Biochemist: The target is a DUF306 domain-containing protein from Neisseria: MKTWIALSASTLVLMTGCFASPAKPQPEAVKPQAEQPAPSGVTLKRVWMLSGLEGFTRQQLVAARAEMDLRTLPRVNAYMGCNRLMLSAGSVTDEKISFGNVASTRMYCDKNMALEQAFAERIAGTFTYRIEGHKLVLRDASGREMHFVAQDWD

The starting binder is: GKKEEAADLIIKAAEKLLKEEQPNAQNVRFILIEIKEMIDEVDNEDAKKLKKLYKKLKKLEKEVERREAQ

Predicted structure:
Amino acid sequence: MKTWIALSASTLVLMTGCFASPAKPQPEAVKPQAEQPAPSGVTLKRVWMLSGLEGFTRQQLVAARAEMDLRTLPRVNAYMGCNRLMLSAGSVTDEKISFGNVASTRMYCDKNMALEQAFAERIAGTFTYRIEGHKLVLRDASGREMHFVAQDWD
Amino acid sequence: GKKEEAADLIIKAAEKLLKEEQPNAQNVRFILIEIKEMIDEVDNEDAKKLKKLYKKLKKLEKEVERREAQ
């Protein structure tokens, strides 16, 4: 099996002409993500408004002004409508983040205690995360998700 | 399509809030979240409009919250 010299011949016909105005080089459109500089930057280190938590309607989250502040990782501050919540991230990678247990101030509130307690219980642990533009999704080991949107554009 | 219709509804809701004499802070925040949920799924023209509305609504939210805290 000797396909040695063939090179020279292909010469002419090379279709060269045929492919000159090619079937359209795959437009860099396929690389639209080139515009996603994401890495650094973090897009993770933002203030995240909680937009989805199992067991609560979006109206409840809005009324509580629920949010989590990741700008100062590994320190984390959150607010679910009653106490100020403080926790630490234990590890952070490009795809995973873990949180320790929540410490809080000790107020009683007529509203949002259930939301605050649910968040404190669900946030402790390890999550995979993904960021798509201005959206953050944390998924825990049971497959349940918490959804957030970034408060600012940058 | 459905995404364009959703964007139009949110734009109209945002514009209505900006014209209200006494907007509800919770309604403003709800629209802020809706804008962020859709912003990456709409065309560039709608995205520019929604981003402008978001900035105006965020200022409105802070003003309403400050007023309600007094």

Structural biologist: Every structure and outcome here is a computed prediction, with no experimental measurement behind it.

Biochemist: What does the first trial, Gln26Asn in the binder's second helix, do?

Structural biologist: Gln26 has no assignable partners, since the starting binder cannot be placed reliably. The modelled interface improves greatly. Asn26 rests against target Val62 and Ala63 and hydrogen-bonds to Arg65, so the shorter amide probably fits this spot better. This design becomes the reference, on which further replacements are made.

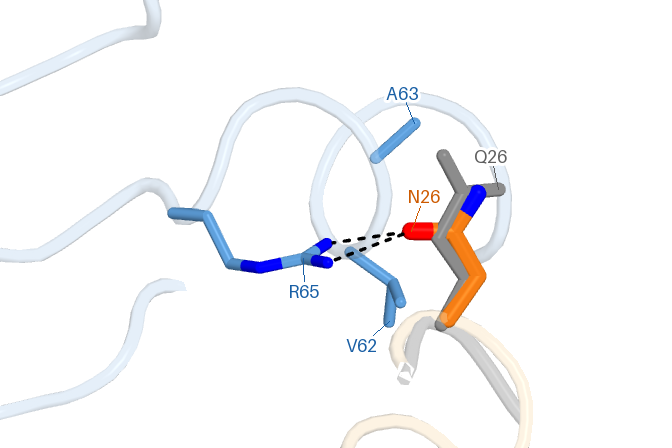
Gln26Asn is shown with the old side chain gray, the new one orange, and target Val62, Ala63 and Arg65 blue. Only one of the repeated predictions is pictured each time, with dashes for its possible hydrogen bonds; some don't hold up in repeat predictions, and the text doesn't count them.

Biochemist: What about Arg29Met/Glu34Gln, in the same helix?

Structural biologist: Arg29 lies against target Met49, Val62 and the like-charged Arg65, hydrogen-bonds to Ala66's backbone and forms a salt bridge with Glu67. Binder Glu34 pairs with target Arg58. The variant ranks far lower. Met29 keeps the packing and Gln34 hydrogen-bonds to target Arg58, but both salt bridges disappear, which may explain the drop.

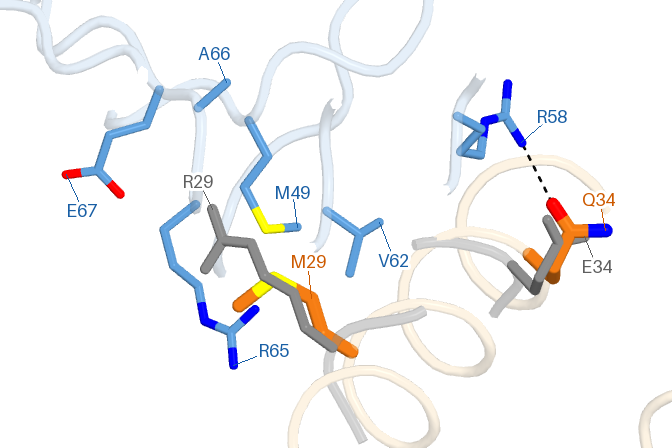
Arg29Met/Glu34Gln appears with target Met49, Arg58, Val62, Arg65 and Glu67.

Biochemist: And Ile33Arg/Tyr54Phe?

Structural biologist: Ile33 sits against target Met49, Arg58 and Val149. Tyr54, in the binder's third helix, touches target Gln151 and Trp153 and hydrogen-bonds to Gln151's backbone. The pair is predicted to be very damaging, leaving no reliable placement. Either charge in a largely hydrophobic patch or the missing hydroxyl could be responsible.

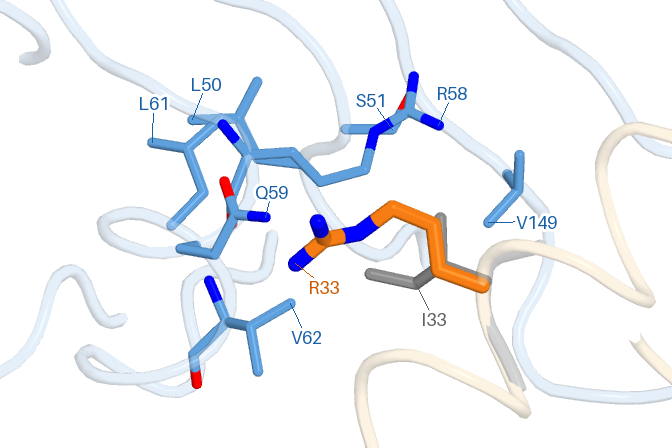
Ile33Arg is overlaid on the reference pose near target Arg58, Val62 and Val149.

Biochemist: How does Ile33Tyr fare?

Structural biologist: Exchanging that same isoleucine for tyrosine is expected to hurt badly. Tyr33 contacts target Met49, Ser51 and Val62, while binder Arg29 loses target Met49, Ala66 and Glu67. The ring seems too bulky to fit without disturbing its neighbour.

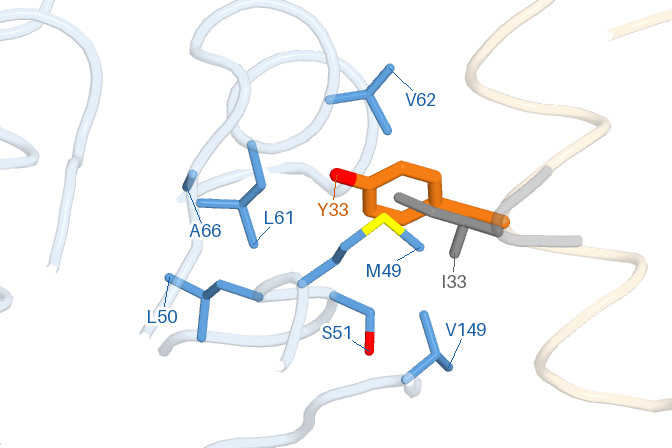
Ile33Tyr is drawn among target Met49, Ser51, Val62 and Val149.

Biochemist: What happens with Arg29Asn?

Structural biologist: Arg29 reaches target Ala66 and Glu67 in the reference. With asparagine the modelled interface deteriorates sharply, and no dependable arrangement emerges. A short, neutral side chain presumably cannot supply those links.

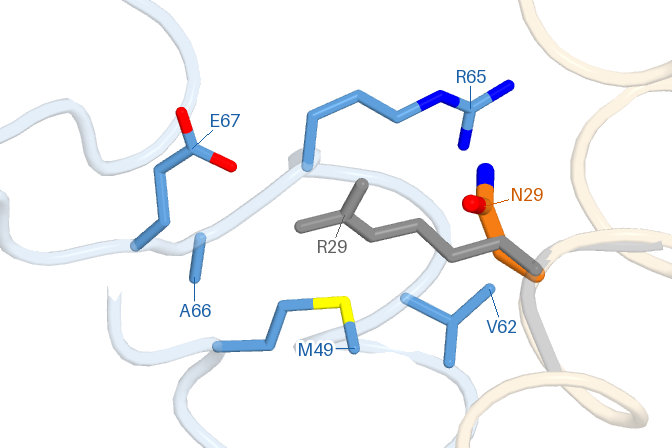
Arg29Asn is superimposed on the reference pose beside target Met49, Ala66 and Glu67.

Biochemist: And Tyr54Met/Glu65Tyr, both in the third helix?

Structural biologist: Tyr54 engages target Gln151 and Trp153, and binder Glu65 forms a salt bridge with target Arg65. This design ranks much lower. Met54 touches target Trp153 and Asp154, and Tyr65 leans on target Arg65. Losing the original polar links may matter, and although new hydrogen bonds appear elsewhere, binder Asn26 and Arg29 lose theirs.

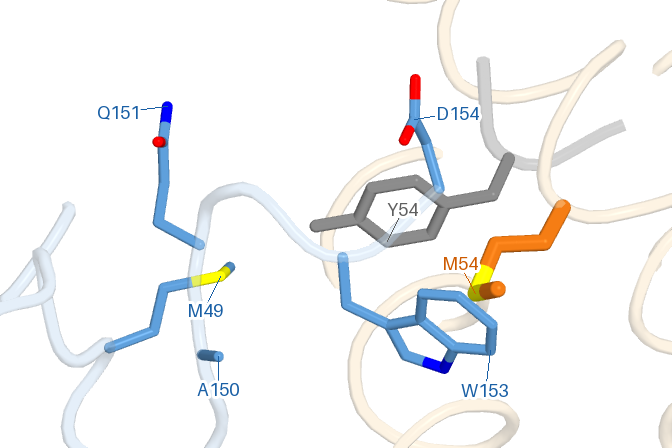
Tyr54Met is shown with target Gln151, Trp153 and Asp154.

Biochemist: What comes of Lys36Asp/Lys58Met?

Structural biologist: Lys36, in the second helix, lies along target His134, Val149 and Trp153, near the like-charged Arg46, and hydrogen-bonds to the backbones of Ala150 and Asp152. Binder Lys58 touches target Gln151. The combination is expected to hurt greatly, and the binder's position becomes uncertain. Aspartate may be too short and polar for this patch, though its effect is not isolated.

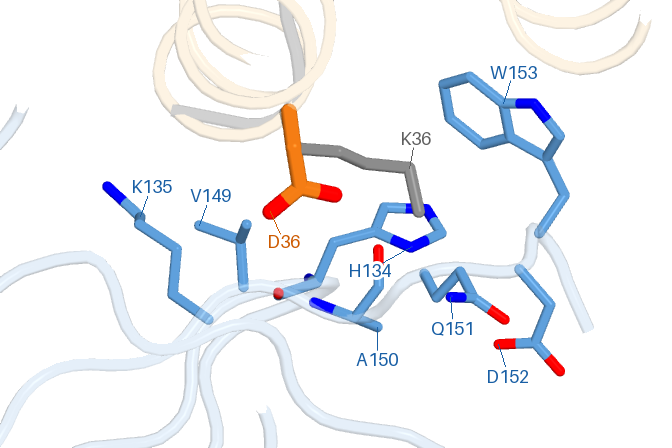
Lys36Asp is overlaid on the reference pose with target His134, Val149 and Trp153.

Biochemist: How about Arg29Ala/Tyr54Ser?

Structural biologist: Arg29 pairs with target Glu67, and Tyr54 bonds to target Gln151. The variant ranks lower. Ala29 only grazes target Val62 and Arg65, while Ser54 retains contact with target Trp153. Lost packing and polar links probably account for that, but the contacts do not explain why the penalty is milder than with Arg29Asn alone.

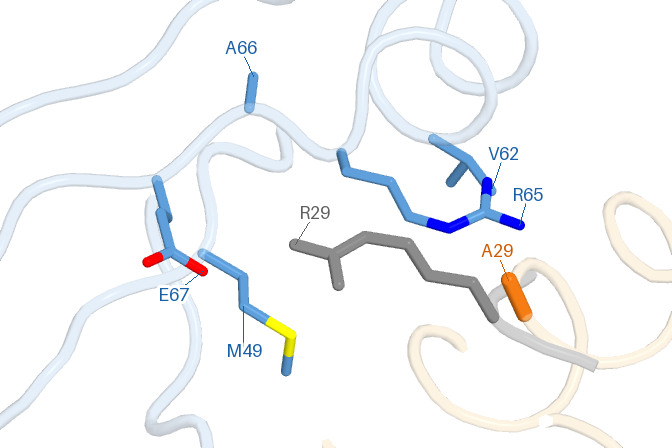
Arg29Ala appears beside target Val62, Arg65 and Glu67.

Biochemist: What does Arg29Phe/Glu61Arg do?

Structural biologist: Arg29 has its links to target Ala66 and Glu67, whereas binder Glu61 merely brushes target Arg65. The modelled interface deteriorates severely, with no trustworthy placement. Phenylalanine cannot reproduce arginine's polar bonds, and Arg61 might also repel target Arg65.

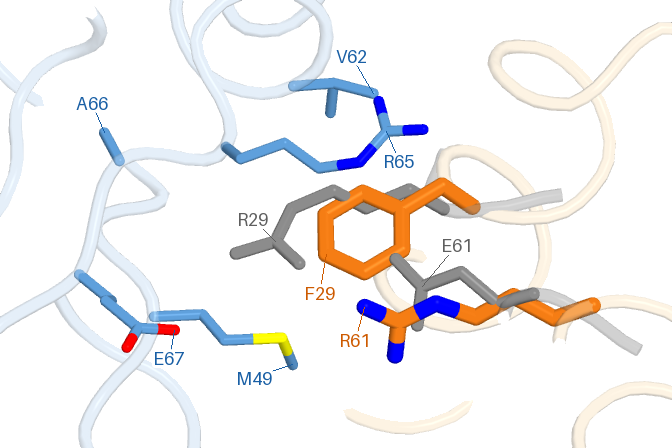
Arg29Phe/Glu61Arg is drawn with target Met49, Arg65 and Glu67.

Biochemist: And Arg29Lys/Glu37Arg?

Structural biologist: Arg29 bridges to target Glu67. Binder Glu37 forms a salt bridge with target Arg58, hydrogen-bonds to Ser51 and touches Val149. These replacements are predicted to be highly damaging, and new contacts cannot be assigned. Reversing the charge beside target Arg58 is a plausible cause, and lysine may also substitute poorly for arginine.

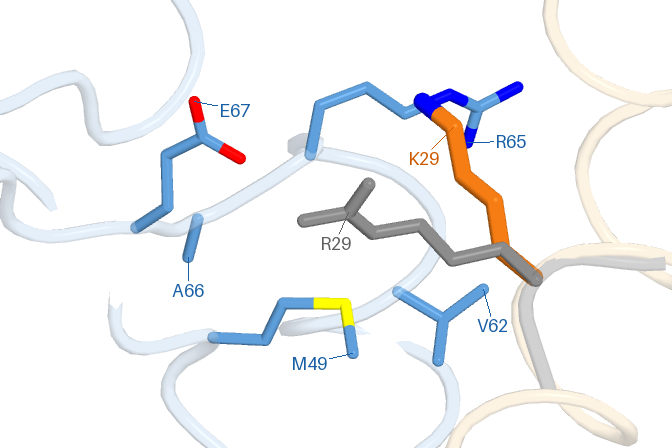
Arg29Lys is laid over the reference pose near target Ala66 and Glu67.

Biochemist: What about Arg29Phe/Lys36Tyr?

Structural biologist: Both original residues hydrogen-bond to the target's backbone, Arg29 at Ala66 and Lys36 at Ala150 and Asp152. The design ranks far lower and has no convincing docked arrangement. Rigid rings may suit these sites less than flexible chains, but the two effects cannot be separated.

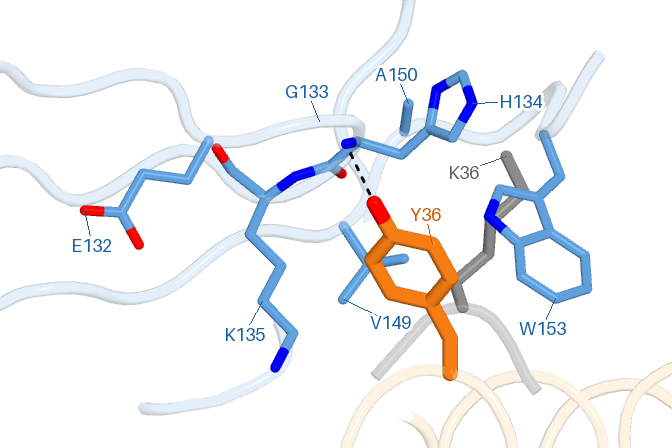
Lys36Tyr is shown among target His134, Lys135, Val149 and Trp153.

Biochemist: How does Asn26Gln/Arg29Lys compare?

Structural biologist: Asn26 bonds to target Arg65, and Arg29 to target Ala66 and Glu67. Changing both is expected to hurt considerably, and the placement is again unreliable. Restoring the starting glutamine could be enough, so this says little about lysine itself.

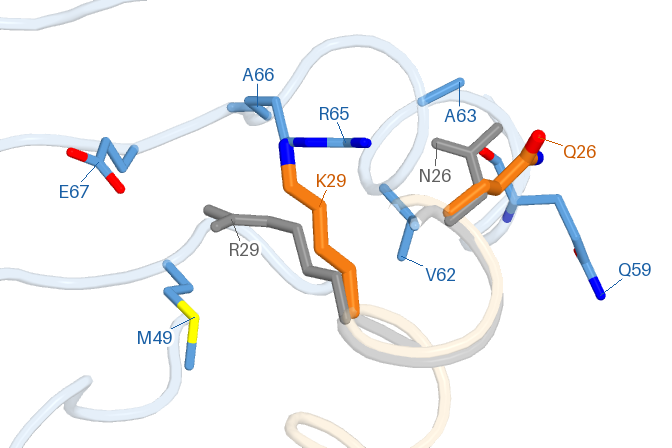
Asn26Gln/Arg29Lys is overlaid on the reference pose with target Val62, Ala63, Arg65 and Glu67.

Biochemist: And Lys36Glu?

Structural biologist: Lys36 lies across target His134, Val149 and Trp153. Glutamate there is predicted to be very damaging, leaving no well-defined complex. A negative charge probably sits poorly near the target's backbone carbonyls and Asp152, consistent with the aspartate trial.

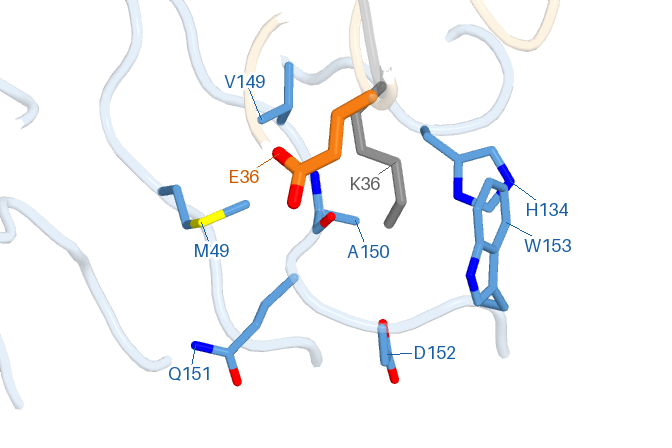
Lys36Glu is superimposed on the reference pose beside target His134, Ala150, Asp152 and Trp153.

Biochemist: What happens with Lys36Met/Asp46Lys?

Structural biologist: Lys36 occupies that same patch near target Arg46, while binder Asp46 has no lasting target contact. The modelled interface improves. Met36 nestles against target His134, Val149, Asp152 and Trp153, and binder Asp40 gains contact with target Gly133 and a hydrogen bond to His134. Methionine plausibly preserves lysine's packing without the charge repulsion, although Lys46 could contribute. Both replacements enter the reference.

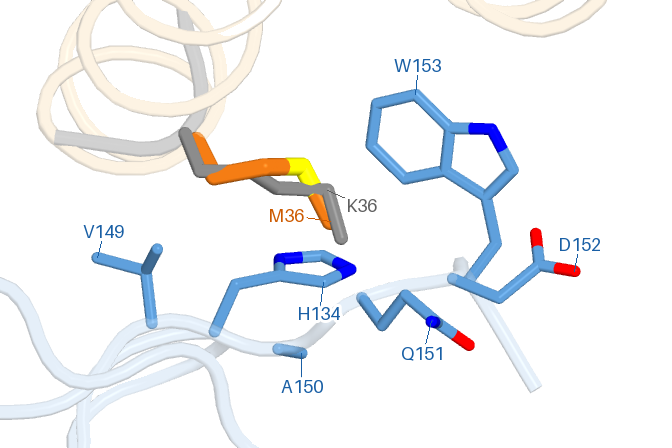
Lys36Met appears with target His134, Val149, Asp152 and Trp153.

Biochemist: What about Phe30Ala/Lys52Pro?

Structural biologist: Phe30 touches target Arg58, Gln59 and Val62, and Lys52, in the binder's third helix, has no steady partner on the target. The pair is predicted to be advantageous. Ala30 retains only target Val62, and Pro52 makes no persistent contact. Binder Lys51 and Lys58 gain salt bridges to target Asp154 and Asp152 respectively, and binder Leu50 meets target Trp153, though binder Glu34 loses its bridge to target Arg58. A smaller side chain or a proline-induced bend might let the third helix settle differently. Both are carried into the reference.

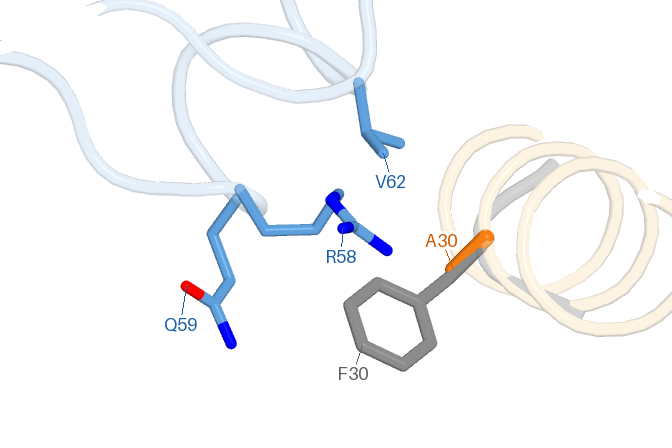
Phe30Ala is drawn beside target Arg58, Gln59 and Val62.

Biochemist: And Glu68Met?

Structural biologist: Glu68, near the binder's end, only skims target Arg65. The replacement is predicted to be tolerated, ranking about the same. Met68 finds no steady partner, suggesting a peripheral position, although binder Glu61 gains a salt bridge with target Arg65. The reference keeps Glu68.

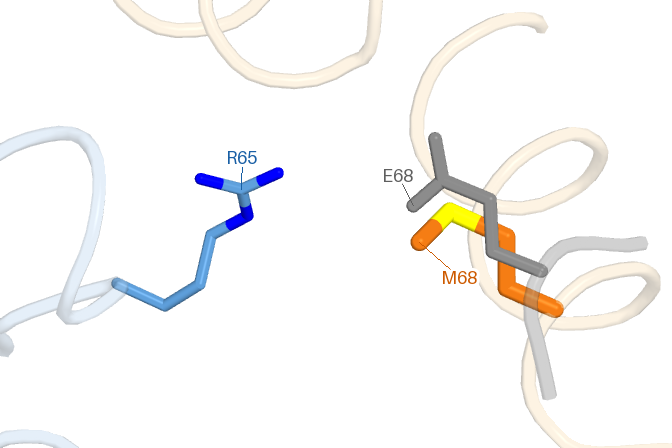
Glu68Met is shown with target Arg65.

Biochemist: Which design ranks highest overall?

Structural biologist: The one carrying Gln26Asn/Phe30Ala/Lys36Met/Asp46Lys/Lys52Pro, which ranks far above the start and has a confidently modelled interface: GKKEEAADLIIKAAEKLLKEEQPNANNVRAILIEIMEMIDEVDNEKAKKLKPLYKKLKKLEKEVERREAQ

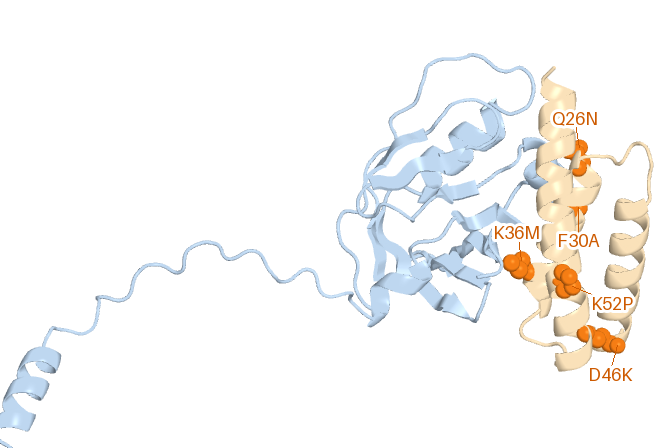
The final complex shows the target in pale blue, the binder in pale orange and side chains that differ from the start as orange spheres.

Biochemist: So what does this target want from a binder?

Structural biologist: On the binder's second helix, the predictions favor a short amide at 26 beside target Arg65, arginine at 29 reaching target Ala66 and Glu67, and a compact hydrophobic residue at 33 against target Met49 and Val149. Single replacements support each of these. Paired replacements suggest a flexible, nonpolar chain at 36 against target His134 and Trp153, an acid at 37 facing target Arg58, and room for alanine at 30.

On the third helix, with less direct evidence, they favor Tyr54 against target Gln151 and Trp153, lysines facing target Asp152 and Asp154, and Glu65 opposite target Arg65. They argue against lengthening binder residue 26, giving up Arg29, putting a bulky side chain at 33 or placing a negative charge at 36.